Q: A tryptophan stands out in this site on bacterial biphenyl 2,3-dioxygenase. How does the starting antibody Fv meet it?

Target: MTEATDFVTVAPAADLPPGERLVFEYGRHWVVVFNVDGEYYAIEDCCTHEEYPLSEGTLRGYSIECAKHGANFDIRTGEVLAPPAIIPVKTYPVRIQDGQIQVAVPG

Starting Fv: VH: QVQLVQSGAEVKKPGASVKVSCKASGYTFTVRVIHWVRQAPGQGLEWMGYINTIDGDAKYNEKFRGKATMTSDTSASTAYMELSSLRSDDTAVYYCARVGRISYDFAYWGQGTTVTVSS VL: DIVMTQSPSTLSASVGDRVTITCKASQDIDDYLAWYQQKPGKAPKLLISDADRLESGVPSRFSGSGSGTEFTLTISSLQPDDFATYFCQQYDDEPTTFGQGTKLEIK

In silico complex, binder last:
């Protein structure tokens, strides 16, 4: 069941150059947006093993490594790529419209 | 460098309304929720609710529903809280606050706005 | 709503003393607890997050412990700057709620 979600404008695309990331808060959720060579991906900024910000970790290709215990997640799909995590992270649709980064916010 | 600057003290009569402002600087206004917290004289702190500055959607502590209205103006990097139908027990210092990082605790506070309601 | 009960309400102590302030939650809040310092006429200042994580710039004489329903703030050697009111806050469930405060006074 896919719920209807509204896109919100997070920032101008110019404010998130390639190789950079941006974190924003919505309600009680934290979302990190990655720019990987002009491709944009958004995930919940919380490692599912222990509640630690994934945005503080090292990104290698599409694999974000949690800085605390080294769990890895695919930023495109949220899938676990390496232990100790076993639960995927939530992903959020991202689009660029009129030079603006837009993210479908948590429902 | 993050700074929240609130509007000045207000003295109001019962039945009036007041609108408190909270101007943010030192960060991109839309990336953080703004919370409102009140402190009655000699009392502890009460969370009133927050506004999602990115889209203007607000969530209220049920105690303050109908009393408080939270809004924001992204072009001015400013959040507002309006209190309606003021009573003497609405006399308090009103703070805006922002969380720091992933934690849900308030790392940044405005200086507070004293609202005095007296007949 | 989760009720946070602080003890003592007032604590008299001397410079150099070790003091402990207790905060009790009406239900299990895991480690979602913060401690604040507030001086007259000023906004609260965040000292500790997640029960035991010291905020940047806060002196190491401050420490926190606890989980579940009972938490402590300890100041290992009081300094003149530490005489203030201290509040705990739970953020496990909405509404986030605060203790009524502990006033730490010079003896």
């Amino acid at each position: 069941m896919t719920e209807a979600t509204d896109f919100v404008t997070v920032a101008p695309a110019a404010d998130l150059p390639p190789g950079e990331r941006l974190v924003f808060e919505y309600g009680r959720h934290w979302v990190v947006v990655f720019n990987v060579d002009g491709e944009y991906y958004a995930i919940e900024d919380c490692c599912t093993h222990e509640e630690y910000p994934l945005s503080e970790g090292t990104l290698r290709g599409y694999s974000i490594e949690c800085a605390k215990h080294g769990a890895n997640f695919d930023i495109r799909t949220g899938e676990v790529l390496a232990p100790p995590a076993i639960i995927p992270v939530k992903t959020y649709p991202v689009r660029i419209q009129d030079g603006q980064i837009q993210v479908a916010v948590p429902g | 460098q993050v700074q929240l600057v609130q509007s000045g003290a207000e003295v109001k009569k019962p039945g009036a309304s007041v609108k408190v402002s909270c101007k943010a600087s030192g960060y991109t206004f839309t990336v953080r929720v703004i919370h409102w917290v009140r402190q009655a004289p000699g009392q502890g702190l009460e969370w009133m609710g927050y506004i999602n500055t990115i889209d203007g959607d607000a969530k209220y502590n049920e105690k303050f529903r109908g009393k408080a209205t939270m809004t924001s103006d992204t072009s001015a990097s400013t959040a507002y809280m309006e209190l309606s139908s003021l009573r003497s027990d609405d006399t308090a210092v009103y703070y805006c606050a922002r969380v720091g990082r992933i934690s849900y605790d308030f790392a940044y506070w405005g200086q507070g706005t004293t609202v005095t309601v007296s007949s | 709503d989760i009720v946070m009960t602080q003890s003592p309400s007032t604590l008299s102590a001397s410079v150099g003393d070790r003091v402990t302030i207790t905060c009790k939650a009406s239900q299990d809040i895991d480690d979602y607890l913060a401690w604040y310092q507030q001086k007259p006429g000023k906004a609260p200042k965040l000292l500790i997050s997640d029960a035991d994580r010291l905020e940047s710039g806060v002196p190491s004489r401050f420490s926190g412990s606890g989980s579940g329903t009972e938490f402590t703030l300890t100041i290992s050697s009081l300094q003149p700057d530490d005489f203030a009111t201290y509040f705990c806050q739970q953020y496990d469930d909405e509404p986030t709620t605060f203790g009524q405060g502990t006033k730490l006074e010079i003896k």

A: Target W30 lies against heavy R32, V99 and I102. Heavy CDR1 and CDR2 cover target F24 to G27, while light CDR3 meets target R28. Numbering is sequential along each chain, and antibody residues are marked heavy or light. Every structure here, and every gain, loss or lack of change, is a computational estimate rather than a measurement.

Q: What does heavy Y104H do in CDR3?

A: It is predicted to improve binding. Histidine keeps the tyrosine's packing against target R28 and adds a hydrogen bond to its backbone, which may outweigh heavy I102 no longer packing against target W30. This variant becomes the parent sequence.

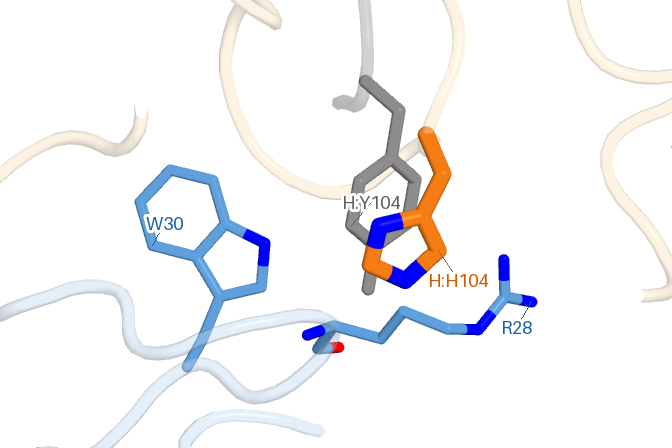
Heavy Y104H near target R28 and W30, with the old side chain gray, the new one orange and target residues blue. Dashes in these pictures mark polar contacts in a single prediction; the text goes by what most predictions agree on, which may be fewer bonds.

Q: What about heavy N52R and D55M with light Y32N?

A: The predicted effect is strongly negative, so the parent sequence stays. The original residues hydrogen-bond to the target's G27 backbone, Y26 and E51, respectively. Losing those bonds could matter, but the variant cannot be placed reliably, so its contacts are unknown.

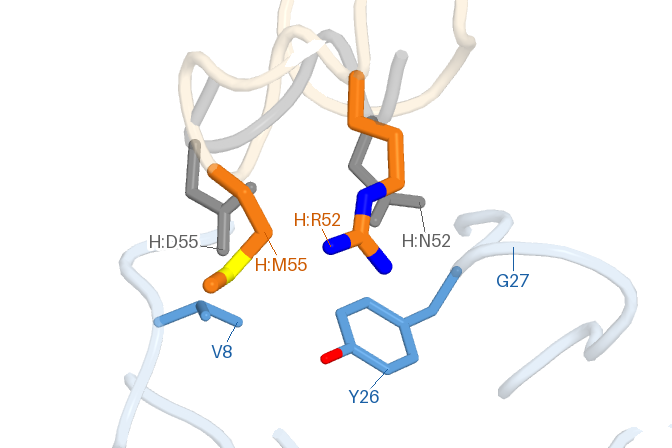
Heavy D55M and N52R with target V8, Y26 and G27.

Q: And heavy V31R, V33N and R101H?

A: This variant is superior by the score, and all three mutations carry forward. In CDR1, heavy R31 keeps the valine's contacts and also reaches target L22. Heavy N33 gives up packing against target Y26 but adds hydrogen bonds to target E25 and the G27 backbone, so a small polar group seems suited here. In CDR3, heavy H101 trades bonds with target S55 and E56 for a hydrogen bond to D45 and contact with W30. No single mutation can take the credit.

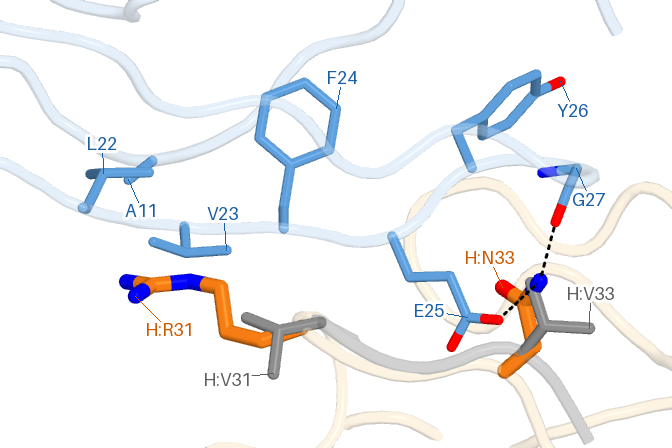
Heavy V31R and V33N beside target L22 through G27.

Q: How do heavy N33V and Y50K fare with light Y32R?

A: They make a poorer predicted binder and are dropped. Valine loses the asparagine's side-chain hydrogen bonds, and the CDR2 lysine only grazes target G27, where the tyrosine ring rests. Light R32 forms a salt bridge with target E51, apparently too little to compensate.

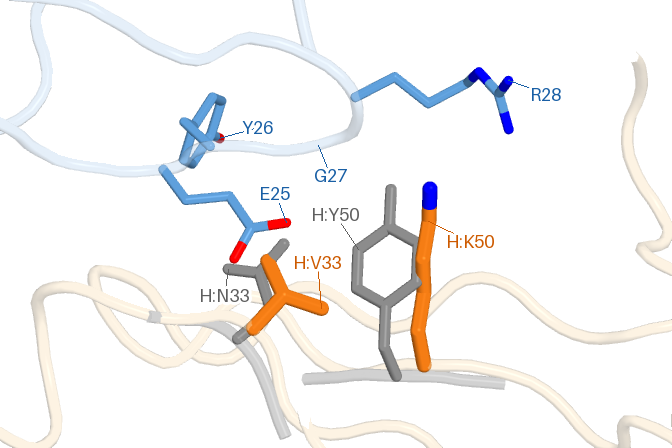
Heavy N33V and Y50K beside target E25 through R28.

Q: What comes of heavy R32H and I102L with light D93E?

A: The predicted effect is positive, giving a new parent sequence. Heavy L102 sits among target W30, C46, Y52 and P53 as isoleucine does, but touches D45 instead of E51. Heavy H32 keeps contact with target W30, and light E93 stays peripheral. Elsewhere, heavy H101 gains target V23, and light D50 no longer sits near the like charge of target E51. Better fit and less repulsion are plausible reasons, though the mutations are not separated.

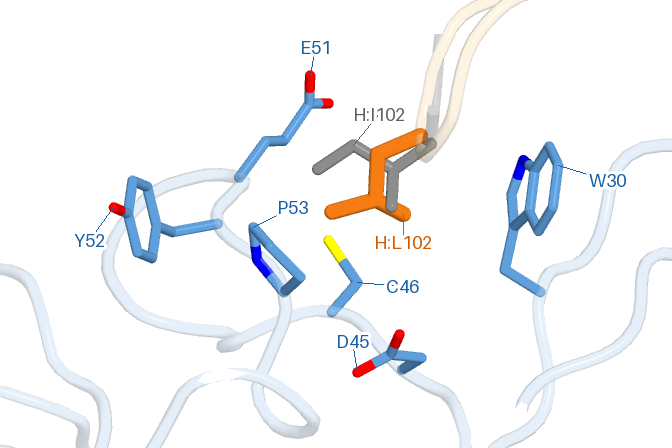
Heavy I102L among target W30, D45, C46, E51, Y52 and P53.

Q: Does heavy G100R change anything?

A: The predicted effect is neutral, and it is not kept. Glycine and arginine alike only brush target W30 from this CDR3 position.

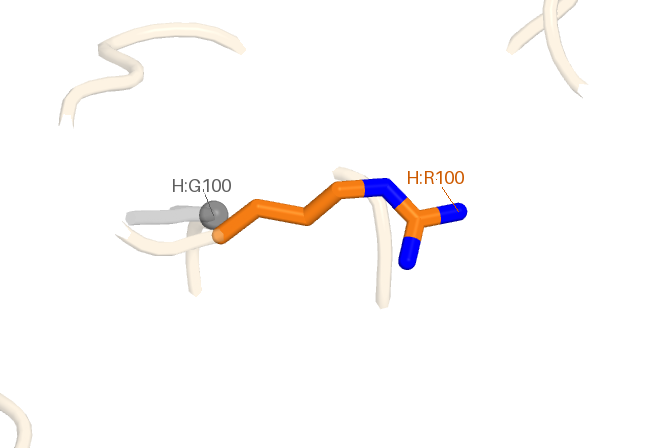
Heavy G100R, with no target residue close enough to draw.

Q: What about heavy H32R, Y50W and L102Y?

A: Together they are predicted to impair binding, so none is retained. Heavy Y102 hydrogen-bonds to target D45 and S55 but loses leucine's contacts with target C46 and Y52. Heavy R32 shifts from target W30 to E25, while heavy W50 still covers target G27. Heavy I54 and D55 also lose target V8. The new bonds may not repay the lost packing.

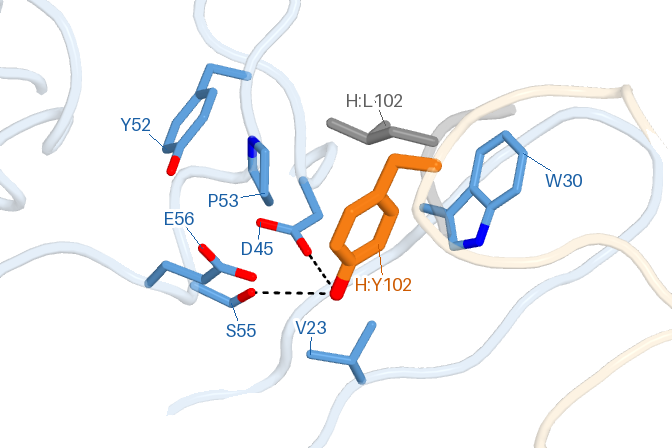
Heavy L102Y with target W30, D45, Y52, P53 and S55.

Q: And heavy N52P alone, in CDR2?

A: It is far inferior by the score and is discarded. Proline still lies against target Y26 but cannot donate asparagine's hydrogen bond to the target G27 backbone. That bond is probably important, although proline may also distort the loop, and contacts with target V8 and R28 are lost elsewhere.

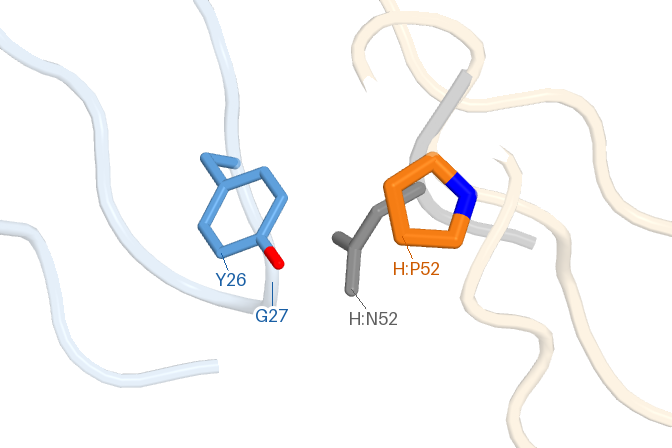
Heavy N52P beside target Y26 and G27.

Q: How do heavy N52F and L102M do with light Y91Q?

A: The result is a much poorer predicted binder, and the parent sequence stands. Phenylalanine touches target Y26 and G27 without the hydrogen bond. Methionine loses target C46 and Y52, and neighbouring heavy H101 loses target V23, W30 and D45. Light Q91 keeps its bond to target R28, made through the antibody backbone. Either heavy-chain mutation could explain the drop.

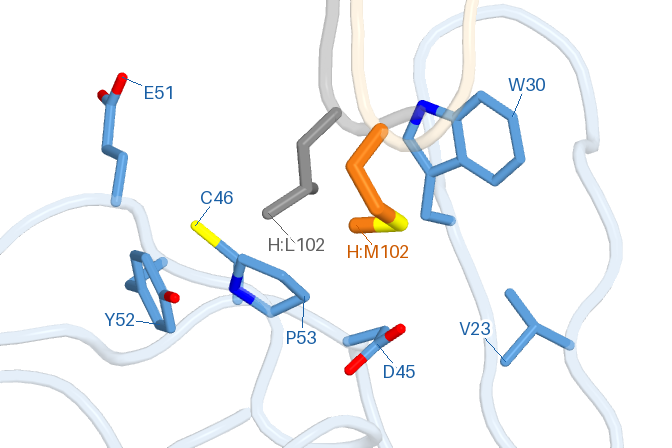
Heavy L102M among target W30, D45, C46, Y52 and P53.

Q: What does heavy N33R do by itself?

A: Its predicted effect is negative, so asparagine stays. Arginine preserves the bonds to target E25 and G27 and even adds a salt bridge with E25, so the local contacts do not explain the result. Heavy D55 loses target V8 and light D92 loses its bond to target R28, perhaps because the longer side chain shifts the fit.

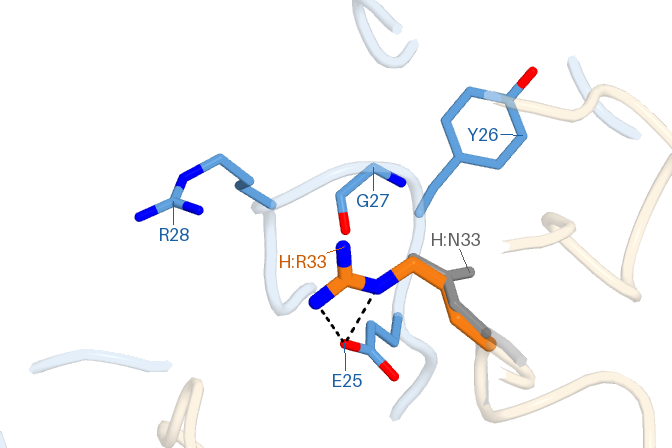
Heavy N33R beside target E25 through R28.

Q: And heavy N52F, I54F and L102I?

A: They are predicted to impair binding greatly and are not adopted. CDR2 appears to slide: heavy F52 loses the bond to target G27 and takes over the V8, V10 and F24 patch, while heavy F54 moves out to target T9 through P12. Heavy D55 lets go of target Y26. In CDR3, heavy I102 lacks leucine's contacts with target W30, D45 and Y52.

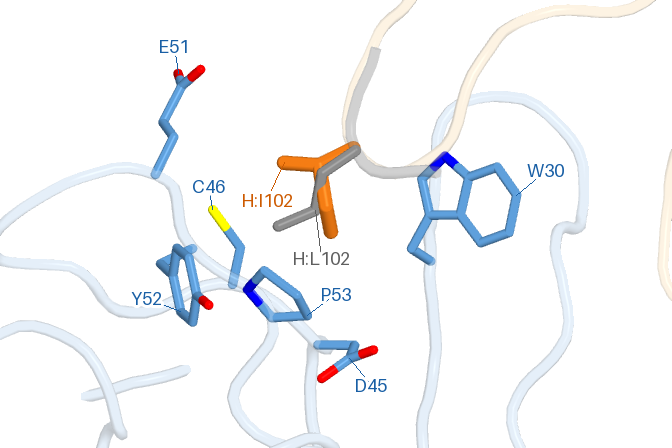
Heavy L102I among target W30, D45, C46, E51, Y52 and P53.

Q: What happens with heavy N52T, I54E and G100F?

A: By the score this variant is far inferior, and it is set aside. No dependable bound structure emerges. It replaces the asparagine that bonds to target G27 and puts a charge where isoleucine meets target V8, V10, F24 and Y26, both plausible costs.

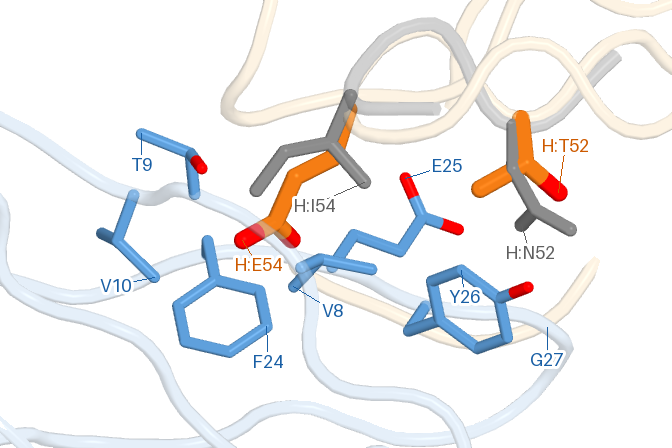
Heavy I54E and N52T, laid onto the parent sequence's pose, near target V8, V10, F24, Y26 and G27.

Q: What about heavy T28I with light D30S and Y32K?

A: Predicted binding is about the same, so the parent sequence remains. Heavy position 28 and light position 30 make no lasting target contact before or after. Light K32 replaces a hydrogen bond to target E51 with a salt bridge, seemingly an even trade.

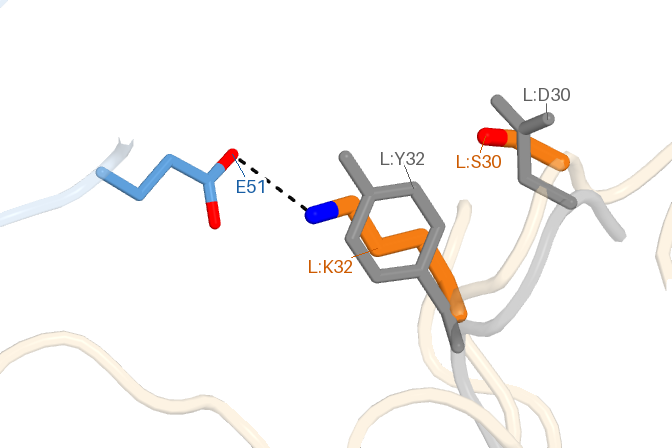
Light Y32K and D30S with target E51.

Q: And heavy H101R with light I29V and D92Y?

A: The variant is level by the score and is not carried forward. Heavy R101 exchanges histidine's contacts with target V23, W30, D45 and P53 for a backbone hydrogen bond to W30. Light position 29 stays off the interface, and light Y92 keeps its backbone bond to target R28.

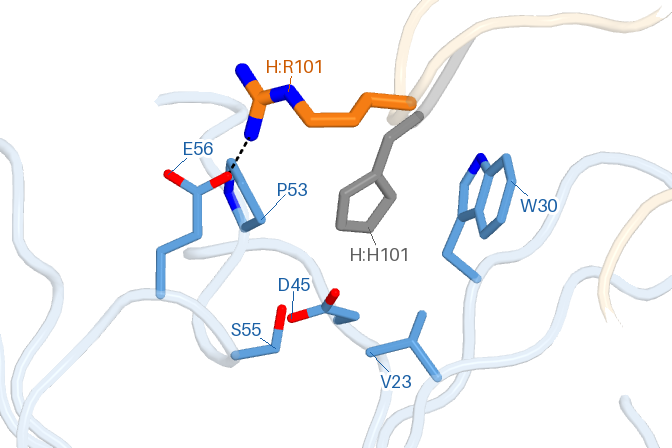
Heavy H101R near target V23, W30, D45 and P53.

Q: What does heavy H101R do alone?

A: The predicted effect is again neutral, and histidine stays. Here arginine makes the backbone bond to target W30 plus a salt bridge with target E56, which may offset the lost ring contacts. This suggests that the earlier gain involving heavy R101H owes more to its CDR1 companions, though the background differs.

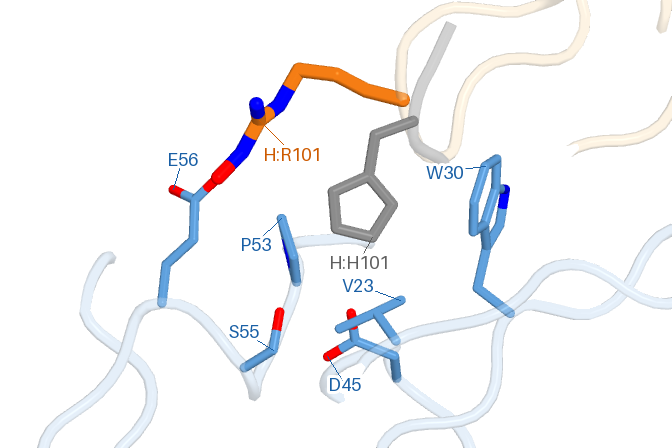
Heavy H101R near target W30, D45, P53 and E56.

Q: How do heavy N52F and L102G fare with light Y32K?

A: They give a far poorer predicted binder and are rejected. Phenylalanine again lacks the hydrogen bond to target G27. Glycine removes leucine's packing, leaving only faint contact with target W30 and P53. Light K32 makes the same salt bridge with target E51 as in a neutral variant, so the heavy-chain mutations are the likelier causes.

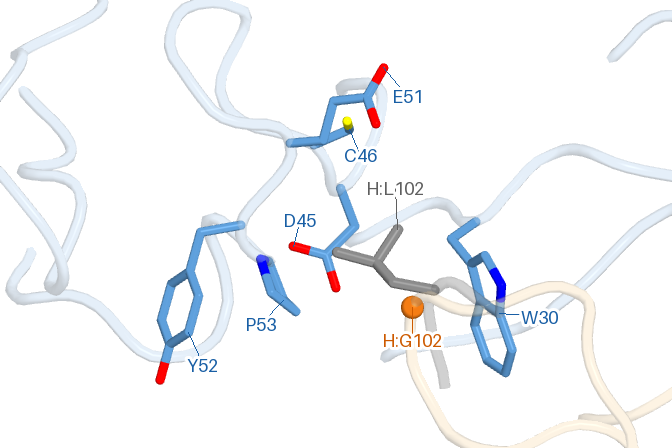
Heavy L102G among target W30, D45, C46, Y52 and P53.

Q: Which design is best overall?

A: The one carrying heavy V31R, R32H, V33N, R101H, I102L and Y104H with light D93E. It is a far better predicted binder than the start, with a confidently modelled interface.

Its sequence: VH: QVQLVQSGAEVKKPGASVKVSCKASGYTFTRHNIHWVRQAPGQGLEWMGYINTIDGDAKYNEKFRGKATMTSDTSASTAYMELSSLRSDDTAVYYCARVGHLSHDFAYWGQGTTVTVSS VL: DIVMTQSPSTLSASVGDRVTITCKASQDIDDYLAWYQQKPGKAPKLLISDADRLESGVPSRFSGSGSGTEFTLTISSLQPDDFATYFCQQYDEEPTTFGQGTKLEIK

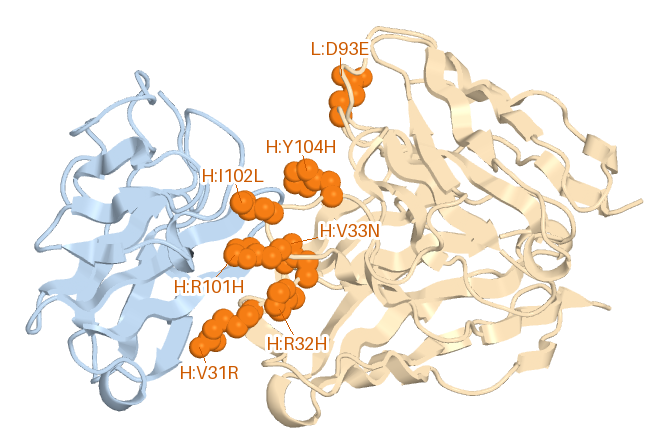
The final complex, target pale blue and binder pale orange, with side chains that differ from the start as orange spheres.

Q: What does this target want from a binder?

A: The predictions favor small polar side chains along target E25 to G27: asparagines at heavy 33 and 52, both bonding to the G27 backbone. Every variant replacing heavy N52 fares far worse, although only proline appears alone. Around them, the favored design has heavy R31 against target F24, heavy Y50 over target G27, hydrophobic heavy I54 on target V8, V10 and F24, and heavy D55 bonded to target Y26.

Near target W30, the predictions favor a medium aliphatic residue, leucine, at heavy 102, with histidine at heavy 32 and either histidine or arginine at heavy 101. Beside target R28, histidine is preferred to tyrosine at heavy 104. The light chain seems more tolerant, accepting tyrosine or lysine at light 32 opposite target E51.

They argue against replacing heavy N52 or putting arginine at heavy 33 and, less certainly because the mutations come in groups, against bulk or charge at heavy 54 and tyrosine or glycine at heavy 102. An added salt bridge is not enough reason to expect tighter binding.